Q: The target is Peptidase C39-like domain-containing protein, with this sequence: MIQRHQLFRHEPHNDIFGDCHRTALGCLLDLEPWQVPHFAQLANTVPGYEWEAGQAEFLASMGLCSADVLFGGDGPIEGVFDFMQSRNPKAYYLLGGRSPRGTNHTVVCCGGGYAWDPHPDGGFLVGPLSNGFYEITFLMPLAMQLQEAA

The starting minibinder is: MSKYAKKAFEELKDFFDIDESMSPNAFVKNFINNLLFGDDDDDDDDDDDIRAFVEIETDEGEIYRFFVSPDSKGEFSLPKNLRVKKIRIEVLR

In silico complex, binder last:
Amino acid sequence: MIQRHQLFRHEPHNDIFGDCHRTALGCLLDLEPWQVPHFAQLANTVPGYEWEAGQAEFLASMGLCSADVLFGGDGPIEGVFDFMQSRNPKAYYLLGGRSPRGTNHTVVCCGGGYAWDPHPDGGFLVGPLSNGFYEITFLMPLAMQLQEAA
Amino acid sequence: MSKYAKKAFEELKDFFDIDESMSPNAFVKNFINNLLFGDDDDDDDDDDDIRAFVEIETDEGEIYRFFVSPDSKGEFSLPKNLRVKKIRIEVLR
């Protein structure tokens, strides 16, 4: 995991979408922000582009997929951290929620706590995403069977 | 094969009951069970009561959906040649 700030603040009135998610994913993968597609920008500006499909395609090119774990936002964020601390205390993952700026946001976590906020103003998360969930993105390797099939 | 897949596997293999020789469906079953329930050393009491709805999408667009709980972990069936595109897990109360 490396620490990088996102390149774009969220300015939808200028058709500029914040790139916290692709930057956080890059941090998890030891990549610079520009090495990861800006899924949110593409989804809002390219007809027919769906950001989940774009992320899956990008991750597959790296031999990975995501395992997304959704927790209802009617519970506190500490429930998410307790879940990860007890089961995966050393694992890095992405966590989606609402930023102090009122936007949907993605940060990097490790086990039972925050690790890095790609937003330069920081502040991590203050609530669930606009869809009502806290959303973990956990990476799973895909290449294991292909190595044996060679 | 990719360095990113190798790194992810190396970070997980000591905590998740997974290895390179597993069939694709066994690998995914063990991955999901360890992600949701952790290892057995810490699961000796009743505080580990996670229940979840799991959806697995394959790279050919097939969808597998099932419910998991502490009483049913490892009981779901997956095709032997499973090719995962995405996993989505909704934790239930």

A: All structures and outcomes here are computed by prediction, not measured.

Q: What does mutating the binder's isoleucine 50 to tyrosine do?

A: Predicted binding is essentially unchanged, so the starting design stays. Both side chains rest against the target's Phe83 from a loop, and the aromatic ring offers no apparent advantage.

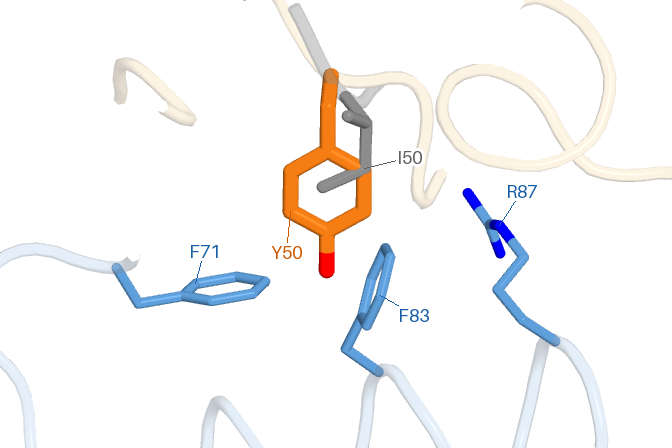
Isoleucine 50 to tyrosine near the target's Phe71, Phe83 and Arg87, with the old side chain gray, the new one orange and target residues blue. Only one of the repeated predictions is pictured each time, with dashes for its possible hydrogen bonds; the discussion ignores those that don't recur across predictions.

Q: And serine 23 to asparagine?

A: The prediction comes out level, and the mutation is dropped. This loop serine has no lasting contact with the target, and asparagine only grazes the target's Gln147.

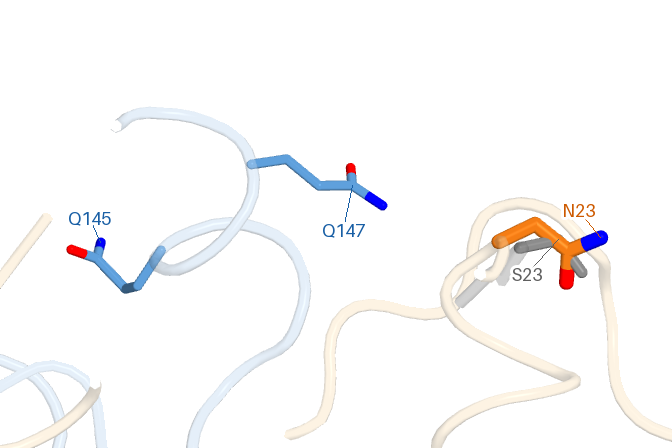
Serine 23 to asparagine, with the target's Gln145 and Gln147.

Q: What about serine 21 to glycine, lysine 85 to tryptophan and isoleucine 87 to phenylalanine together?

A: They are predicted to weaken binding greatly. Gly21 gains a backbone hydrogen bond to the target's Leu146, and Trp85 reaches the target's Glu57 as well as Ala56. Phe87 keeps isoleucine's backbone pairing with the target's Ser66 and Asp68 and adds contact with Cys65. However, the binder's Ala8 and Phe9 leave the target's Pro141. Bulkier strand residues may shift the fit, though no single mutation can be blamed.

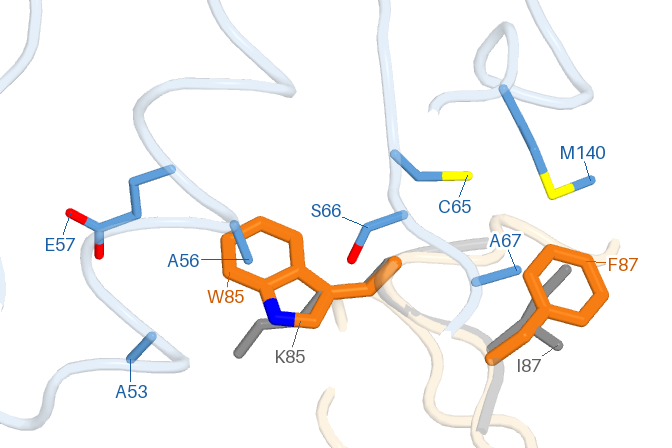
Isoleucine 87 to phenylalanine and lysine 85 to tryptophan, with target residues including Ala56, Glu57, Cys65 and Met140.

Q: The next round changes methionine 1 to histidine, tyrosine 4 to valine and isoleucine 89 to tryptophan. What happens?

A: It comes out far behind in the prediction, with no reliable placement on the target. Originally, Tyr4 lies against the target's Leu31 and Met62, while Ile89 pairs with the backbone of the target's Asp68 and Leu70 and touches Val69. Valine may be too short or tryptophan too large, but there are no trustworthy new contacts to judge by.

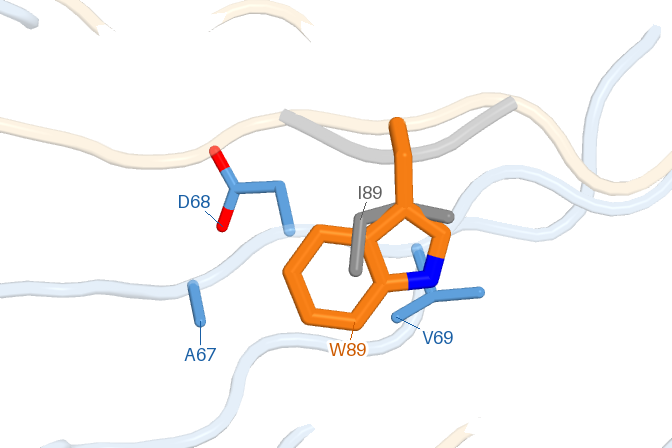
Isoleucine 89 to tryptophan, with the target's Ala67, Asp68 and Val69.

Q: How do proline 24 to leucine, aspartate 48 to glutamine and lysine 85 to glutamate fare?

A: This design is predicted to bind more weakly. Leu24 finds the target's Ala143, and Glu85 still touches the target's Ala56, but neutral Gln48 loses aspartate's salt bridge to the target's Arg87. That loss could contribute, as could placing a negative charge at 85, near the target's Glu57.

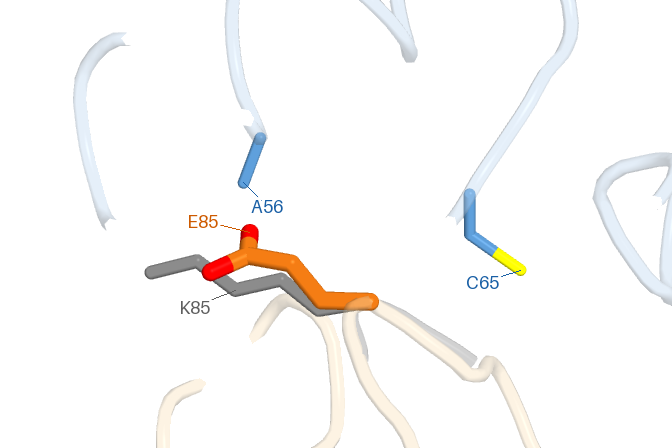
Lysine 85 to glutamate, with the target's Ala56 and Cys65.

Q: What about leucine 36 to glutamate alone?

A: Predicted binding weakens sharply. Leu36, in the second helix, hydrogen-bonds through its backbone to the target's Arg87. Glutamate trades that for a salt bridge to the same arginine, and contacts along the binder's first helix shift. The charge pair apparently cannot replace the way leucine seats this region.

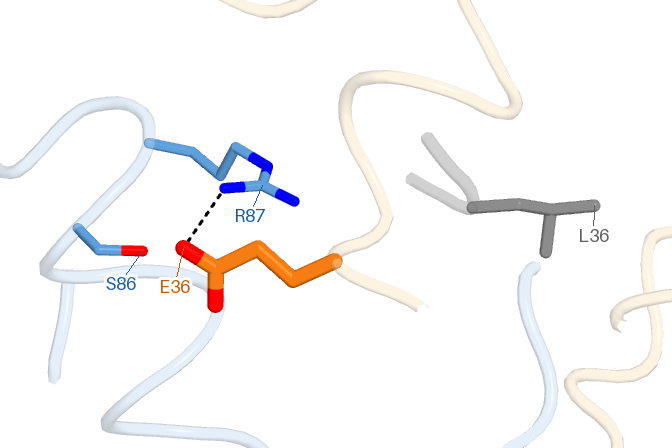
Leucine 36 to glutamate near the target's Ser86 and Arg87, with the old binder laid onto the new pose.

Q: And leucine 35 to glutamate, leucine 36 to phenylalanine and arginine 88 to histidine?

A: The trio falls far behind in the prediction. Glu35 hydrogen-bonds to the target's Arg87 and Asn88, but puts a charge against the target's Phe138, where leucine is a more natural partner. Phe36 gives up its backbone bond and touches the target's Phe83, while His88 keeps arginine's contact with the target's Leu70. The binder's Leu12 and Phe16 also leave Phe138, so a disrupted hydrophobic patch is a plausible cause.

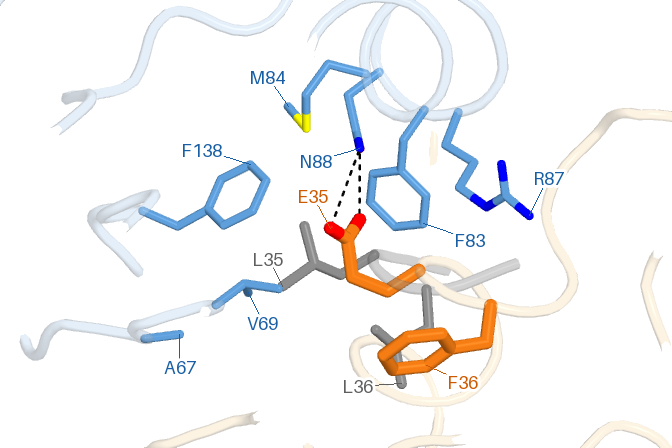
Leucine 35 to glutamate and leucine 36 to phenylalanine, with target residues including Phe83, Arg87, Asn88 and Phe138.

Q: What comes of serine 2 to asparagine, phenylalanine 9 to leucine and lysine 86 to histidine?

A: They are predicted to strengthen binding, making this the best design so far. Asn2 keeps serine's hydrogen bond to the backbone of the target's Met62 and adds a backbone bond to Gln145, which the binder's Met1 and Ala5 now also touch. Leu9 only skims the target's Pro141, where phenylalanine sat closely. His86 swaps lysine's salt bridge with the target's Glu52 for contact with Ser66 and Asp68, hydrogen-bonding to the latter. Either end of the binder could account for the gain.

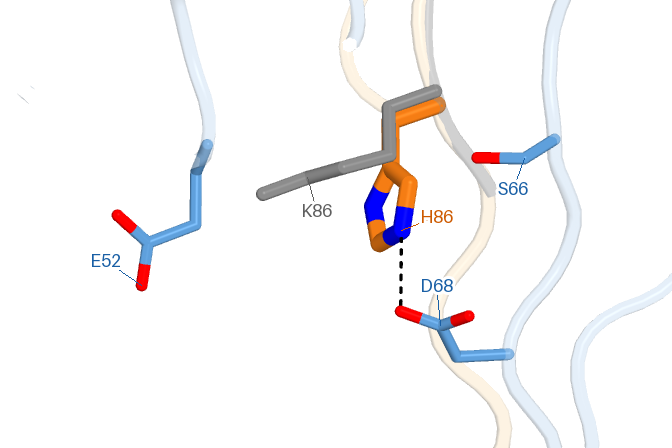
Lysine 86 to histidine, with the target's Glu52, Ser66 and Asp68.

Q: On that design, what do alanine 5 to glutamate, phenylalanine 16 to tyrosine and glycine 38 to serine do?

A: The result is predicted to bind more weakly. Glu5 touches the target's Gly63 instead of Pro141 and Gln145, and the binder's first two residues lose Gln145 too. Tyr16 moves closer to the target's Asn88, while Ser38, like glycine, only brushes the target's Arg87. A long, charged residue at 5 may unseat the binder's tip.

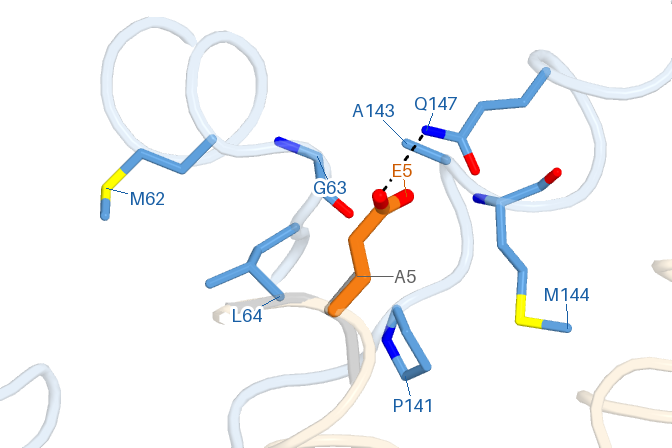
Alanine 5 to glutamate, with target residues including Gly63 and Pro141.

Q: And asparagine 81 to glycine?

A: It makes no real difference to the prediction and is not kept. Neither residue holds a contact with the target from this loop.

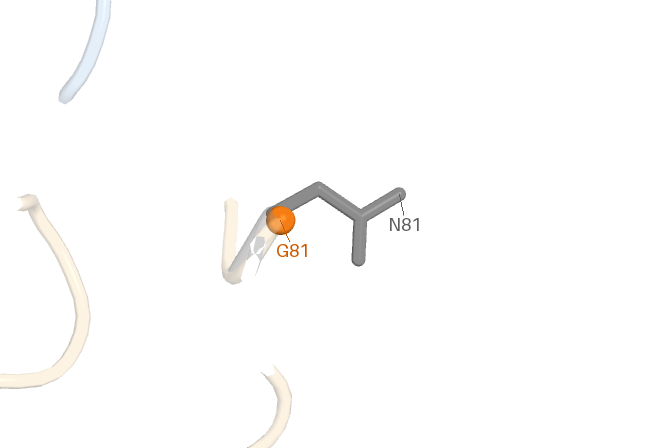
Asparagine 81 to glycine, with no target residue close enough to draw.

Q: What about phenylalanine 31 to methionine, asparagine 34 to tryptophan and leucine 36 to tryptophan?

A: This round comes out behind in the prediction. Where Asn34 hardly reaches the target, tryptophan spreads across its Val69, Phe83, Met84, Arg87 and Phe138 and hydrogen-bonds to Asn88. But Met31 loses the target's Ala67, Trp36 loses its hold on Arg87, and the binder's Leu35 leaves Phe138. The new ring may displace useful packing rather than add to it.

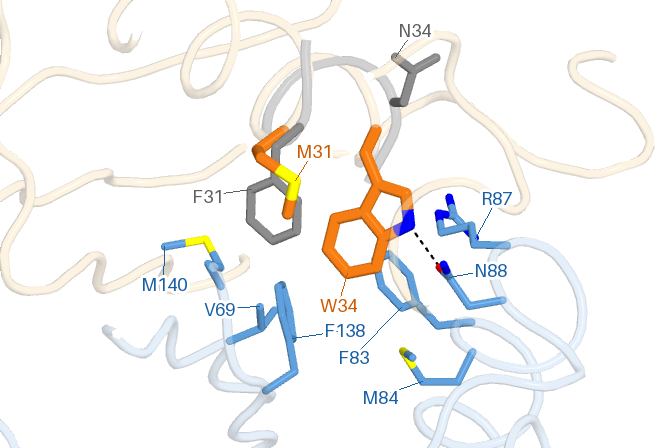
Asparagine 34 to tryptophan and phenylalanine 31 to methionine, with target residues including Val69, Phe83, Phe138 and Met140.

Q: How does histidine 86 to tyrosine compare?

A: Predicted binding is about the same, so histidine stays. Tyrosine loses the target's Ser66 but still touches and hydrogen-bonds to Asp68, suggesting that either polar ring serves.

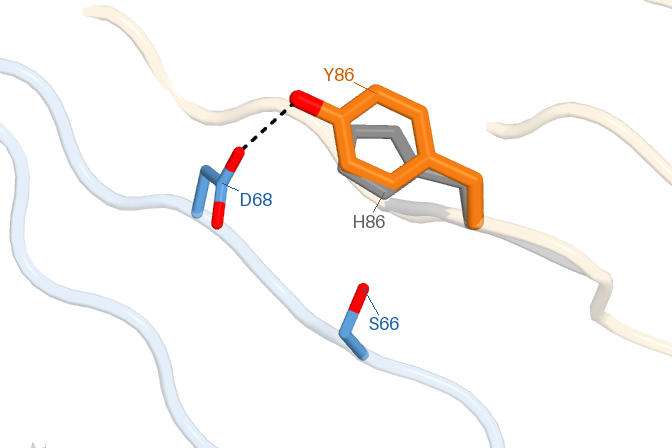
Histidine 86 to tyrosine, with the target's Ser66 and Asp68.

Q: And phenylalanine 15 to glycine?

A: That design is predicted to bind more tightly and becomes the best design so far. Phe15 lies against the target's Arg87, Asn88 and Pro89, whereas glycine scarcely reaches them. The binder's Glu11 now rests on the target's Tyr92, and the backbone bond to Asn88 passes from Glu11 to Leu12. Removing the ring may let the first helix settle better, even though glycine usually destabilizes helices.

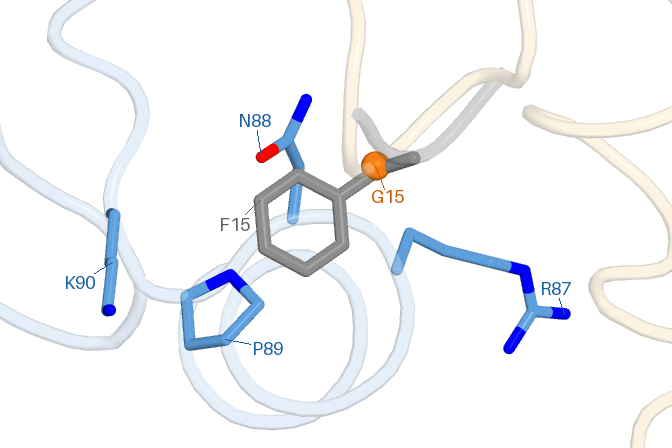
Phenylalanine 15 to glycine, with the target's Arg87, Asn88, Pro89 and Lys90.

Q: From there, what about methionine 1 to leucine, arginine 88 to lysine and glutamate 90 to isoleucine?

A: The combination is predicted to weaken binding. Leu1 leaves the target's Pro141 for Leu146 and Ala149, keeping Gln145. Lys88 stays on the target's Leu70, and Ile90 joins it, abandoning glutamate's contact with Phe133. The binder's Glu11 also loses a hydrogen bond to the backbone of the target's Tyr92. These contacts do not single out a cause.

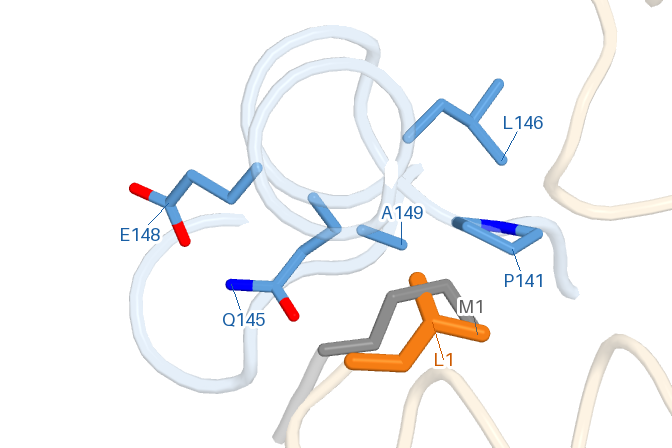
Methionine 1 to leucine, with target residues including Pro141, Gln145, Leu146 and Ala149.

Q: And alanine 8 to glutamine, proline 24 to methionine and isoleucine 89 to lysine?

A: This design is predicted to bind far more weakly. Gln8 exchanges the target's Met140 for Leu64, and Met24 trades the target's Gln147 for Leu142 and Met144. Lys89 keeps the strand pairing but sets a charge beside the target's hydrophobic Val69. That mismatch, or crowding at 8, could explain the drop.

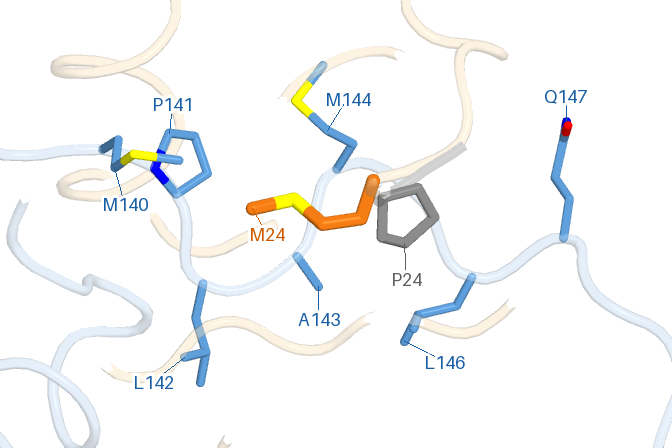
Proline 24 to methionine, with target residues including Leu142, Ala143, Met144 and Gln147.

Q: Which design is best overall?

A: The one carrying serine 2 to asparagine, phenylalanine 9 to leucine, phenylalanine 15 to glycine and lysine 86 to histidine. It comes out ahead of the start, with a confidently predicted interface: MNKYAKKALEELKDGFDIDESMSPNAFVKNFINNLLFGDDDDDDDDDDDIRAFVEIETDEGEIYRFFVSPDSKGEFSLPKNLRVKHIRIEVLR

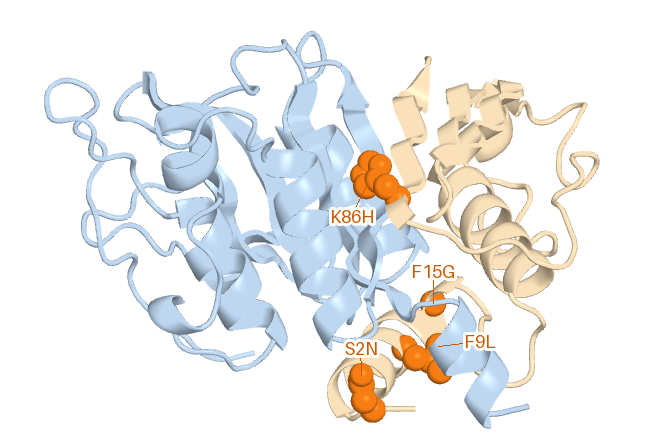
The final complex, with the target pale blue, the binder pale orange and side chains that differ from the start as orange spheres.

Q: What does this target want from a binder?

A: The predictions favor a strand whose Ile87, Ile89 and Val91 pair with the target's backbone at Ser66, Asp68 and Leu70, with a polar ring at 86 facing Asp68. They favor hydrophobic binder residues at 12, 16, 27, 31 and 35 covering the target's Phe138, Met140 and Pro141, and Leu36 beside its Arg87. In the first helix, the best design keeps Tyr4 on the target's Leu31 and Met62, small residues at 5 and 8, and glycine at 15.

They disfavor glutamate at 36 and, less certainly because those mutations come in groups, charges at 5, 35 or 89 and bulky rings at 87 or 89. Extra contacts alone are a poor guide to predicted binding when they displace existing ones.